The surface covered by the binder was a patch of helices, strands and loops, with hydrophobic side chains bordered by mostly acidic ones. It belonged to NusA, a probable transcription termination protein from unclassified Halobacteriales, and the sequence used may be a single domain of it. The binder was a nanobody of 113 residues. Every structure and every statement about binding here came from computational prediction, not from measurement.

The target sequence was: MIRLSDEARQLIGFIETESGATVRDCLVGDERVVFVVAPGEMADAIGPQGKTVARIEERVNKRVELVEDADDPDIFVANALRPAAVYDVTVRDREGDTVAYAEVNTADFGAAIGRDGQNIQTATELADRHFDIDGIELAPEPESLLDAVTEARASRSSPRARSCANSLGGRSSP

The starting nanobody was: QVQLQESGGGLVQAGGSLRLSCAASGNTFSSYNYGWYRQAPGKEREFVAAILTGGNTNYADSVKGRFTISRDNAKNTVYLQMNSLKPEDTAVYYCASLFTKYWGQGTQVTVSS

Folding the sequences together gives this model.
């Protein structure tokens, strides 16, 4: 069960009331709020012409970002890394940690990391909260591993990822 | 587990330069992504720069053009070359295996006007 602060619970209640979408998580940061929205309900959460998101932004005086939930950790990580085109995600143990390896075209590494690292930071925090994933590694697998990849990369174009938001803030605790 | 040791911080005048080092232990250094973060008093820790296993780099907007991240896989070390330092760069700087929970001890950088 995801633990929610009082502020996060209030914001979830607000967006659910305004939009009718089911919201499964909320990260509240200094400059933005990130909602995890039930699969298939992103359009409801955004609202007509983005008006629902705009009302919440006005209420909290912060940017609002949405991540689509998924039951499959591979899909969830790919969703959290939008707008980067993620070709594949593999979760493996590495030296006692559970790590998601996201295969991303090198041209999209900037999008996956996001301005000031916010995209990948949020994705990593959400992957931990929802799936106990200890970290996300960005791999240029198709371009760094060789030629078999060119065909696979083309056939795996973007997974079902959604617009992202992206903070690693909760990862700094070691 | 990977252990990280930052060094190279200190006091420097505005406009000056410092090079931070992050030494990592472990056989798998070359397979990890690394990043530098910083935290000024009373502020949240913020991203500074990342270097990926393939050598690609990414920078926070506030440091682009002034800071350069690099890695030396033979020495298991990540570097942050900081040029044209400003008082706003004053912070404790942390090295991390990027996108994981592994952190170094931090090194203080103080930029005087």
């Amino acid at each position: 069960m995801i633990r929610l602060s009082d502020e996060a619970r209030q914001l979830i209640g607000f967006i659910e009331t305004e939009s009718g979408a089911t919201v499964r998580d909320c990260l509240v940061g200094d400059e933005r709020v990130v909602f995890v929205v039930a699969p298939g309900e992103m359009a409801d959460a955004i609202g007509p012409q983005g008006k629902t998101v705009a009302r919440i932004e006005e209420r909290v005086n912060k940017r609002v970002e949405l991540v689509e939930d998924a039951d499959d950790p591979d899909i969830f990580v790919a969703n959290a890394l939008r707008p980067a085109a993620v070709y594949d995600v593999t979760v493996r143990d590495r030296e006692g940690d559970t790590v998601a390896y996201a295969e991303v075209n090198t041209a999209d590494f900037g999008a996956a990391i996001g301005r000031d690292g916010q995209n990948i930071q949020t994705a990593t925090e959400l992957a931990d909260r929802h799936f106990d994933i200890d970290g996300i590694e960005l791999a240029p697998e198709p371009e760094s591993l060789l030629d078999a990849v060119t065909e696979a990369r083309a056939s795996r174009s973007s997974p079902r990822a959604r617009s992202c938001a992206n903070s690693l803030g909760g990862r700094s605790s070691p | 587990q990977v252990q990280l040791q930052e060094s190279g911080g200190g006091l420097v005048q505005a406009g000056g330069s410092l090079r931070l080092s992050c030494a990592a232990s472990g056989n798998t250094f070359s397979s990890y992504n690394y990043g530098w973060y910083r935290q000024a008093p009373g502020k949240e820790r913020e991203f500074v720069a990342a270097i990926l296993t393939g050598g690609n780099t990414n920078y926070a907007d506030s440091v682009k053009g002034r800071f350069t991240i690099s890695r030396d896989n033979a020495k298991n070390t990540v570097y942050l070359q900081m040029n044209s330092l400003k008082p706003e760069d004053t912070a404790v700087y942390y090295c991390a295996s990027l996108f994981t929970k592994y952190w170094g001890q931090g090194t203080q950088v103080t930029v005087s006007s």

Numbering ran sequentially along each chain and followed no antibody scheme. In the starting model, F99 of the binder's CDR3 lay against target I113, I120, I136 and L138, while L52 and N58 of CDR2 met target F109 and I113, respectively. CDR1 reached target R94, E95, E137 and L138, and framework residues covered the target loop from R115 to G117. All substitutions were made in the binder, and each mutant was built on and compared with the working design, the best one found up to that point.

The first mutant combined N33->Q in CDR1 with S97->G in CDR3, and it appeared to leave predicted binding about the same. Glutamine kept the hydrogen bonds that N33 had made to target E137 and the backbone of L138, and the longer side chain also packed against both. Glycine gave up the serine's marginal contact with target R94 and E137. The pose shifted, bringing the binder's Y32 and L98 to target D97 but breaking the backbone hydrogen bond between its F99 and target I136. Gains and losses may have cancelled, and neither substitution was kept.

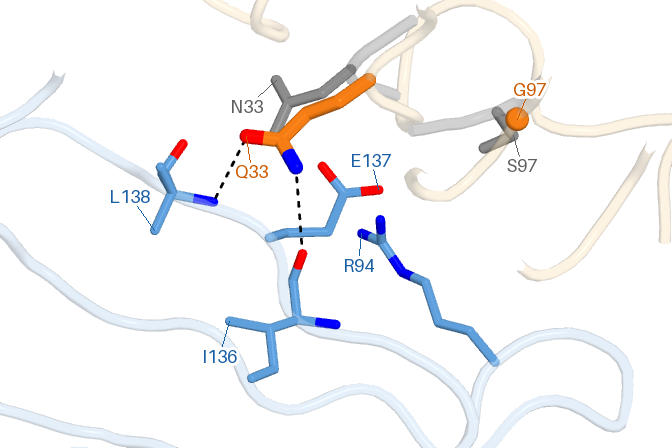
N33->Q and S97->G are shown near target R94, I136, E137 and L138, with old side chains in gray, new ones in orange and target residues in blue. In every panel, a dashed line is a polar contact in that particular model; only those that persist from model to model count as bonds in the text.

The F99->V mutant, altered in CDR3, was predicted to be a weaker binder than the working design. The phenylalanine ring had spanned target I113, I120, I136 and L138, and with valine the model found no reliable placement for the binder. Valine is hydrophobic too, but it was probably too short to reach across this cluster.

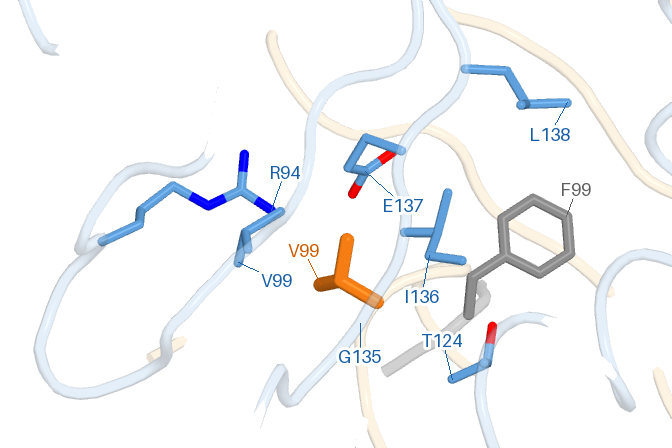
F99->V is shown with target residues including T124, I136, E137 and L138.

When F99->T was set against the working design, its computed binding was inferior. Again no dependable pose emerged. Threonine is about as small as valine and brings a hydroxyl group to a surface of isoleucine and leucine, so it likely replaced little of the ring's packing. F99 stayed.

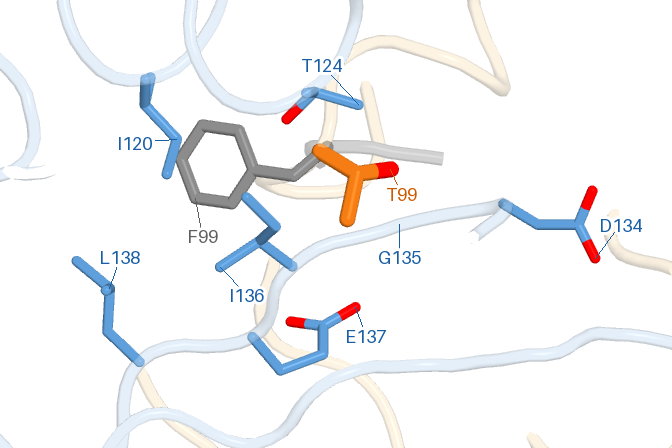
F99->T is shown with target residues including I120, T124, I136 and L138.

Modelled next was L52->E in CDR2, which appeared to impair binding. Leucine had rested on target F109, whereas the glutamate mutant could not be docked with confidence. A carboxylate is costly to remove from water and gains little from an aromatic neighbour, which plausibly explained the loss. The leucine was retained.

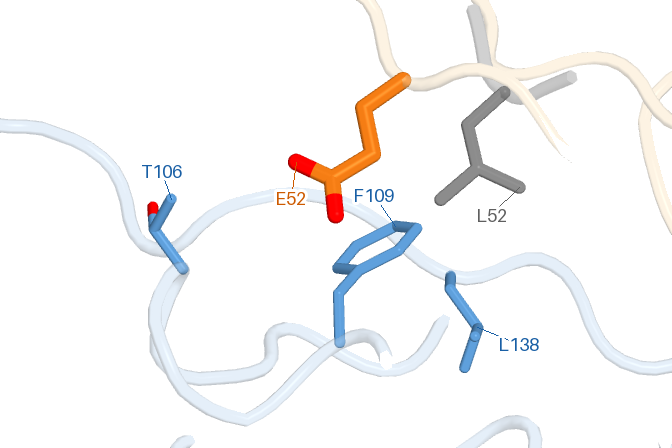
L52->E is shown near target T106, F109 and L138.

The mutant carrying L98->M and Y102->R, both in CDR3, was predicted to bind more strongly than the working design. Methionine only grazed target I136 and E137, as leucine had. At position 102, the tyrosine's hydrogen bond to target D97 gave way to a salt bridge, and the binder's T100 gained a hydrogen bond to the backbone of target D134. A positive charge suited this acidic edge, although the two substitutions were not separated and neither could take sole credit. Both entered the working design.

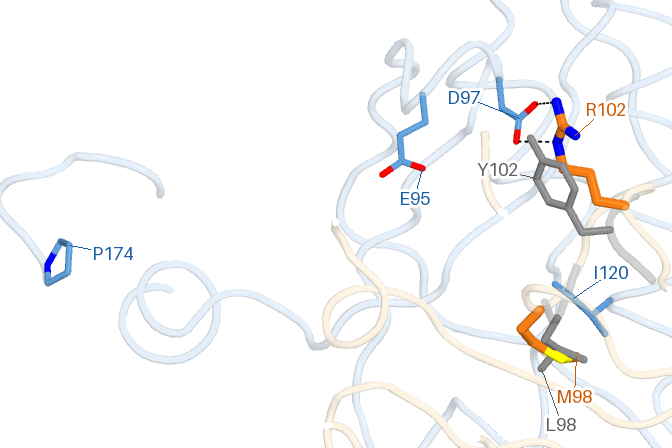
L98->M and Y102->R are shown with target E95, D97, I120 and P174.

Against this new working design, a mutant with S31->A in CDR1 and N58->R in CDR2 was far inferior in predicted binding. S31 had made no lasting contact, while N58 had packed against target I113, and the mutant had no trustworthy pose. A long, charged arginine may have fitted poorly beside that isoleucine, but an effect of the alanine could not be excluded. Both were discarded.

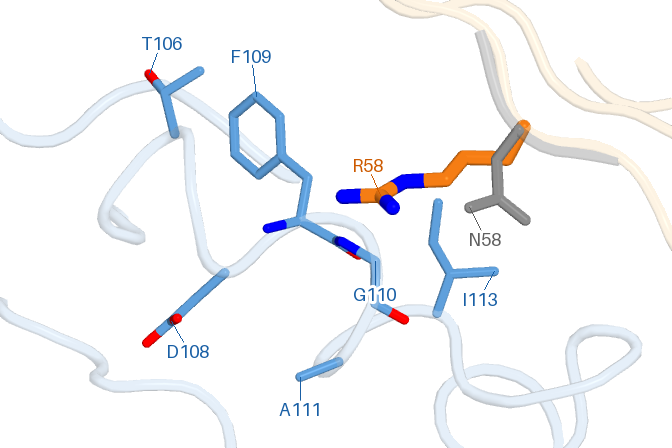
N58->R is shown with the mutant laid onto the earlier design's pose, near target residues including F109, G110 and I113.

The model then took on T28->N in CDR1 together with F99->W in CDR3, and the pair appeared to weaken binding. Asparagine lost the threonine's faint contact with target E95. Tryptophan kept the backbone hydrogen bond to target I136 but not the packing on I113, I120 and L138, and the bond from the binder's T100 to target D134 also disappeared. The larger ring may not have seated where phenylalanine did, though its effect was not isolated. Neither change was carried forward.

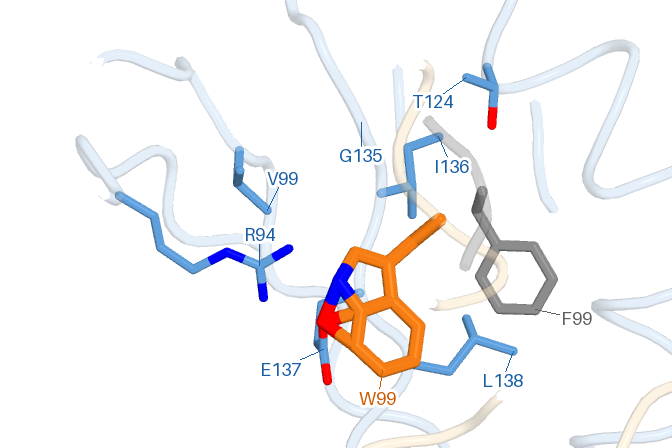
F99->W is shown with target residues including T124, I136, E137 and L138.

The T28->D mutant in CDR1 was expected to bind more weakly than the working design. Threonine had just brushed target E95, and aspartate made no stable contact. Repulsion between the two acidic groups was a possible reason, but so slight a change in contacts did not establish it. The substitution was dropped.

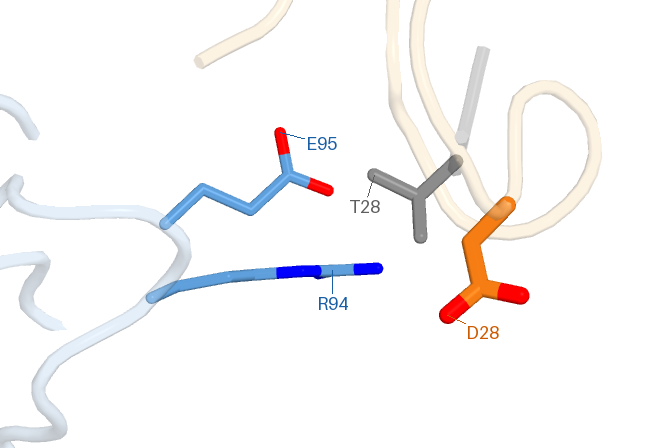
T28->D is shown near target R94 and E95.

Compared with the working design, M98->F in CDR3 gave inferior predicted binding. The ring touched target I136 and E137 as lightly as methionine had, while the binder's T100 and K101 lost their hydrogen bonds to the backbone of target D134. A rigid, bulky side chain may have nudged the loop out of position without adding useful packing. Methionine remained.

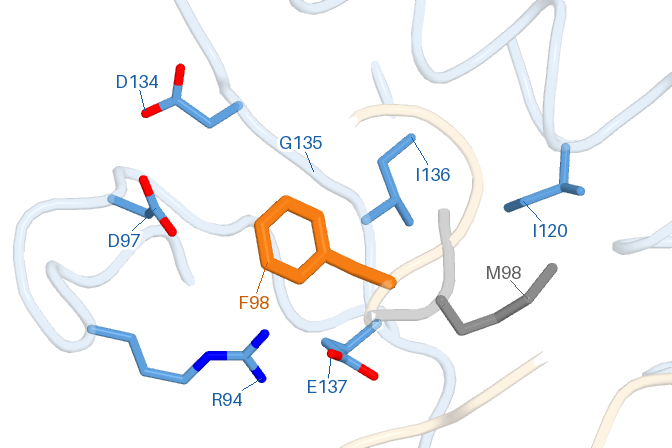
M98->F is shown with target residues including D134, G135, I136 and E137.

With T28->Y modelled in CDR1, binding appeared to suffer. Tyrosine made the same glancing contact with target E95 as threonine. Elsewhere, the binder's framework residues A60 and D61 lost their hold on target R115 and D116. The large side chain might have tilted the nanobody, but the local contacts offered no explanation, and it was not kept.

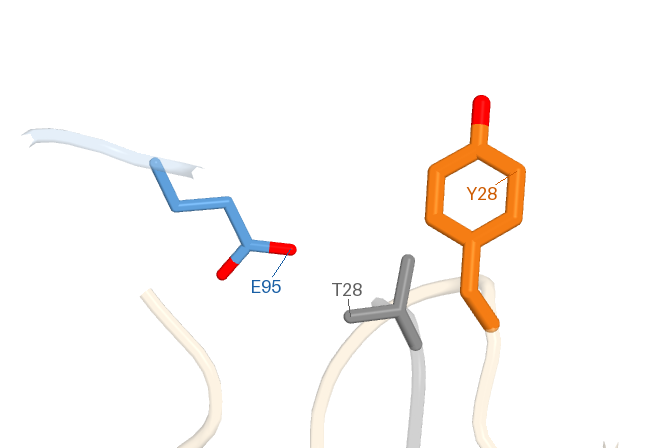
T28->Y is shown beside target E95.

The T28->S mutant was predicted to be a stronger binder than the working design. Serine made no persistent contact with the target, and the salt bridge from the binder's D61 to target R115 was lost, so the contacts did not account for the gain. One tentative reading, consistent with the asparagine, aspartate and tyrosine mutants, was that this position favored a very small, neutral side chain. S28 joined the working design.

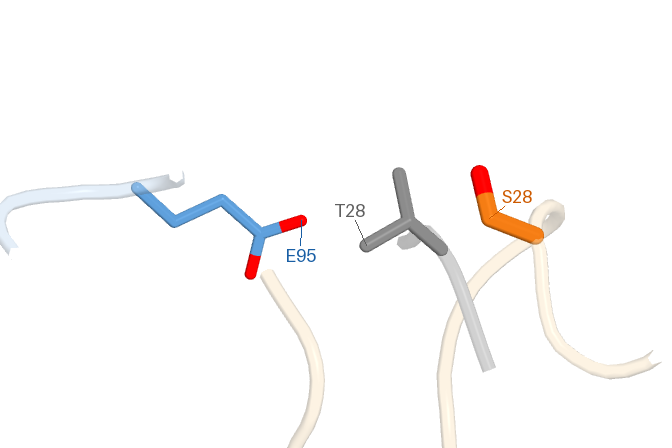
T28->S is shown beside target E95.

When N58->D in CDR2 and the reversion R102->Y in CDR3 were tested together, predicted binding was far inferior. N58 had lain against target I113, and R102 had by then formed salt bridges with target D97 and D134. The mutant could not be placed reliably. It removed a positive charge and added a negative one against a largely acidic target, so either change could have contributed. Both mutants that put a charge at position 58 had fared very poorly, though each carried another substitution. N58 and R102 stayed.

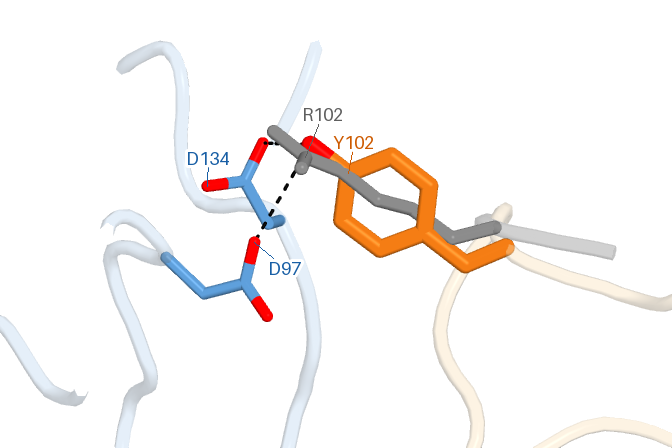
R102->Y is shown near target D97 and D134.

The next model carried S31->T in CDR1, which appeared to reduce binding. Neither side chain held a contact with the target, yet the binder's S97 lost its hydrogen bond to target R94, its F99 came away from target I136, and its K101 left target D128. The added methyl group may have acted indirectly through loop shape, but no direct cause was visible. Serine was kept.

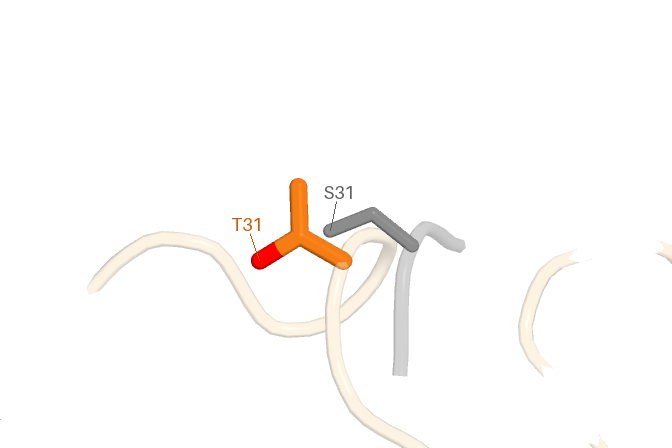
S31->T is shown with no target residue close enough to be drawn.

The mutant with Y32->L in CDR1 and S97->I in CDR3 was predicted to be a far weaker binder. Tyrosine had packed against target R94 and serine had hydrogen-bonded to it, but their replacements only skimmed R94 and E137. The binder's T100 gained packing on target G135 while losing its bond to D134, and its D61 regained the salt bridge with target R115. Aliphatic side chains probably served R94 less well than an aromatic face and a hydroxyl, although the share of each substitution was unknown. Both were rejected.

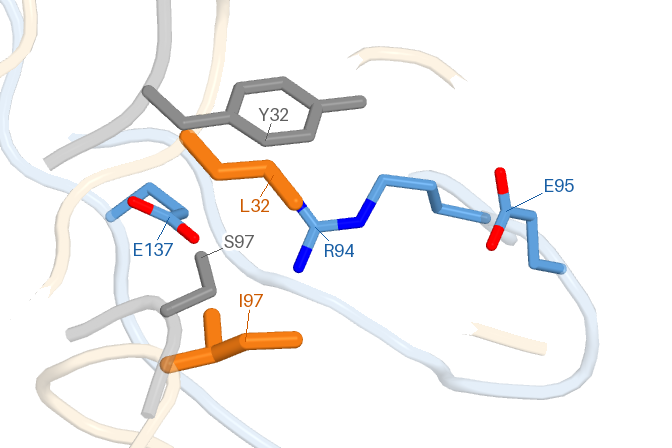
Y32->L and S97->I are shown near target R94, E95 and E137.

Set against the working design, T53->P in CDR2 showed far superior computed binding. Threonine had hardly reached target P140, whereas proline packed against it. The binder's L52 also gained contact with target I113 and L138, and its N33 with L138. Proline offers a nonpolar ring and restricts the backbone, so it may have both supplied a contact and held CDR2 against the hydrophobic patch. It became part of the working design.

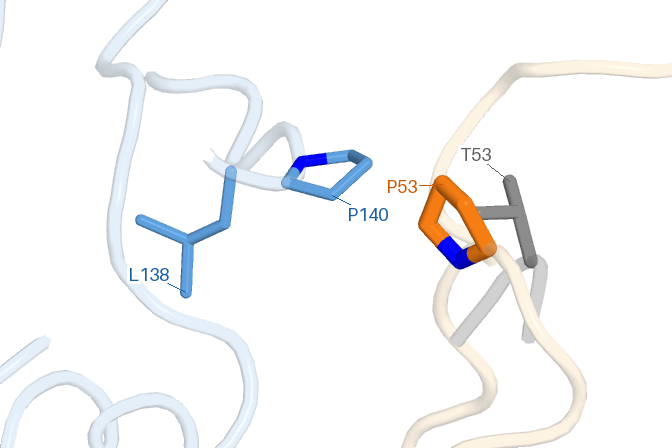
T53->P is shown near target L138 and P140.

T100->Y in CDR3 was modelled on that background and appeared to impair binding severely. The threonine's hydrogen bond to the backbone of target D134 was replaced by fleeting contact with T124 and D134. The binder's Y32 gained a hydrogen bond to target R94, but its S97 lost a backbone bond there, and its L52 and P53 came away from target I113 and P140. The bulky ring probably could not stand in for a short hydroxyl side chain without displacing the loops. T100 was retained.

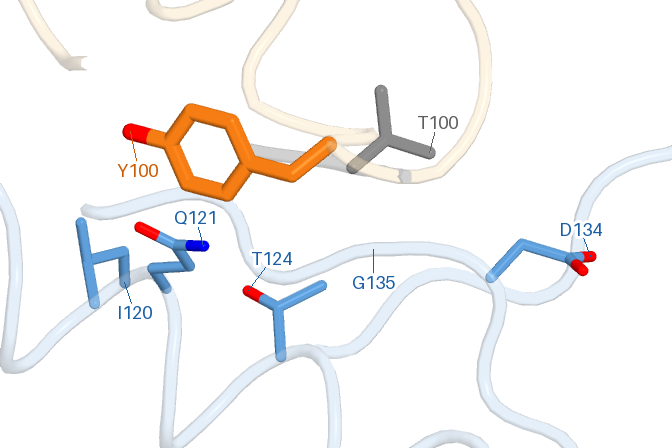
T100->Y is shown with target I120, Q121, T124, D134 and G135.

The N27->R mutant in CDR1 was about equal to the working design in predicted binding. Arginine, like asparagine, made only passing contact with target E95. No salt bridge formed despite the opposite charges, perhaps because the side chain remained mostly in solvent. It was not adopted.

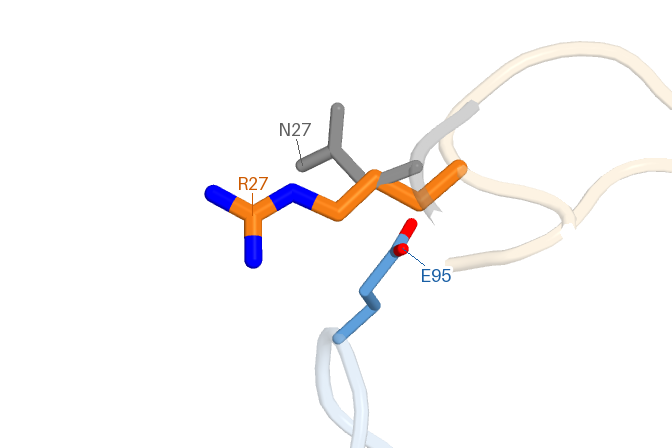
N27->R is shown beside target E95.

The best design overall carried T28->S, T53->P, L98->M and Y102->R. It was predicted to bind far better than the starting nanobody, and its interface was modelled with confidence.

Its sequence was: QVQLQESGGGLVQAGGSLRLSCAASGNSFSSYNYGWYRQAPGKEREFVAAILPGGNTNYADSVKGRFTISRDNAKNTVYLQMNSLKPEDTAVYYCASMFTKRWGQGTQVTVSS

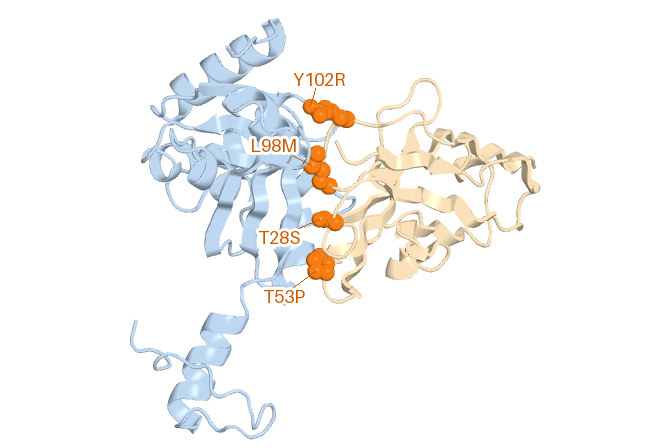
The whole final complex is shown with the target in pale blue, the binder in pale orange and the side chains that differ from the start as orange spheres.

The predictions favored a binder that covered the target's hydrophobic patch with closely fitting side chains. Phenylalanine at position 99 lay on target I113, I120, I136 and L138, leucine at 52 on F109, I113 and L138, and proline at 53 on P140. The neutral N58 and the framework's F47 added further cover over target I113.

Around that patch, the models favored polar and charged partners. The binder's Y32 and S97 held target R94, its N33 bonded to target E137 and L138, and its short T100 bonded to the backbone of target D134. On the acidic edge, the binder's K101 paired with target E125 and D128, and its R102 with target D97 and D134, beside a flexible M98 that also packed there in the final model. Serine was preferred at positions 28 and 31, for reasons the contacts left unclear.

The predictions argued against small side chains at 99, an acid at 52, and bulky aromatics at 28, 98 and 100. Less certainly, since they were tried only in pairs, they also disfavored tryptophan at 99, a charge at 58, and aliphatic replacements for the residues that held target R94.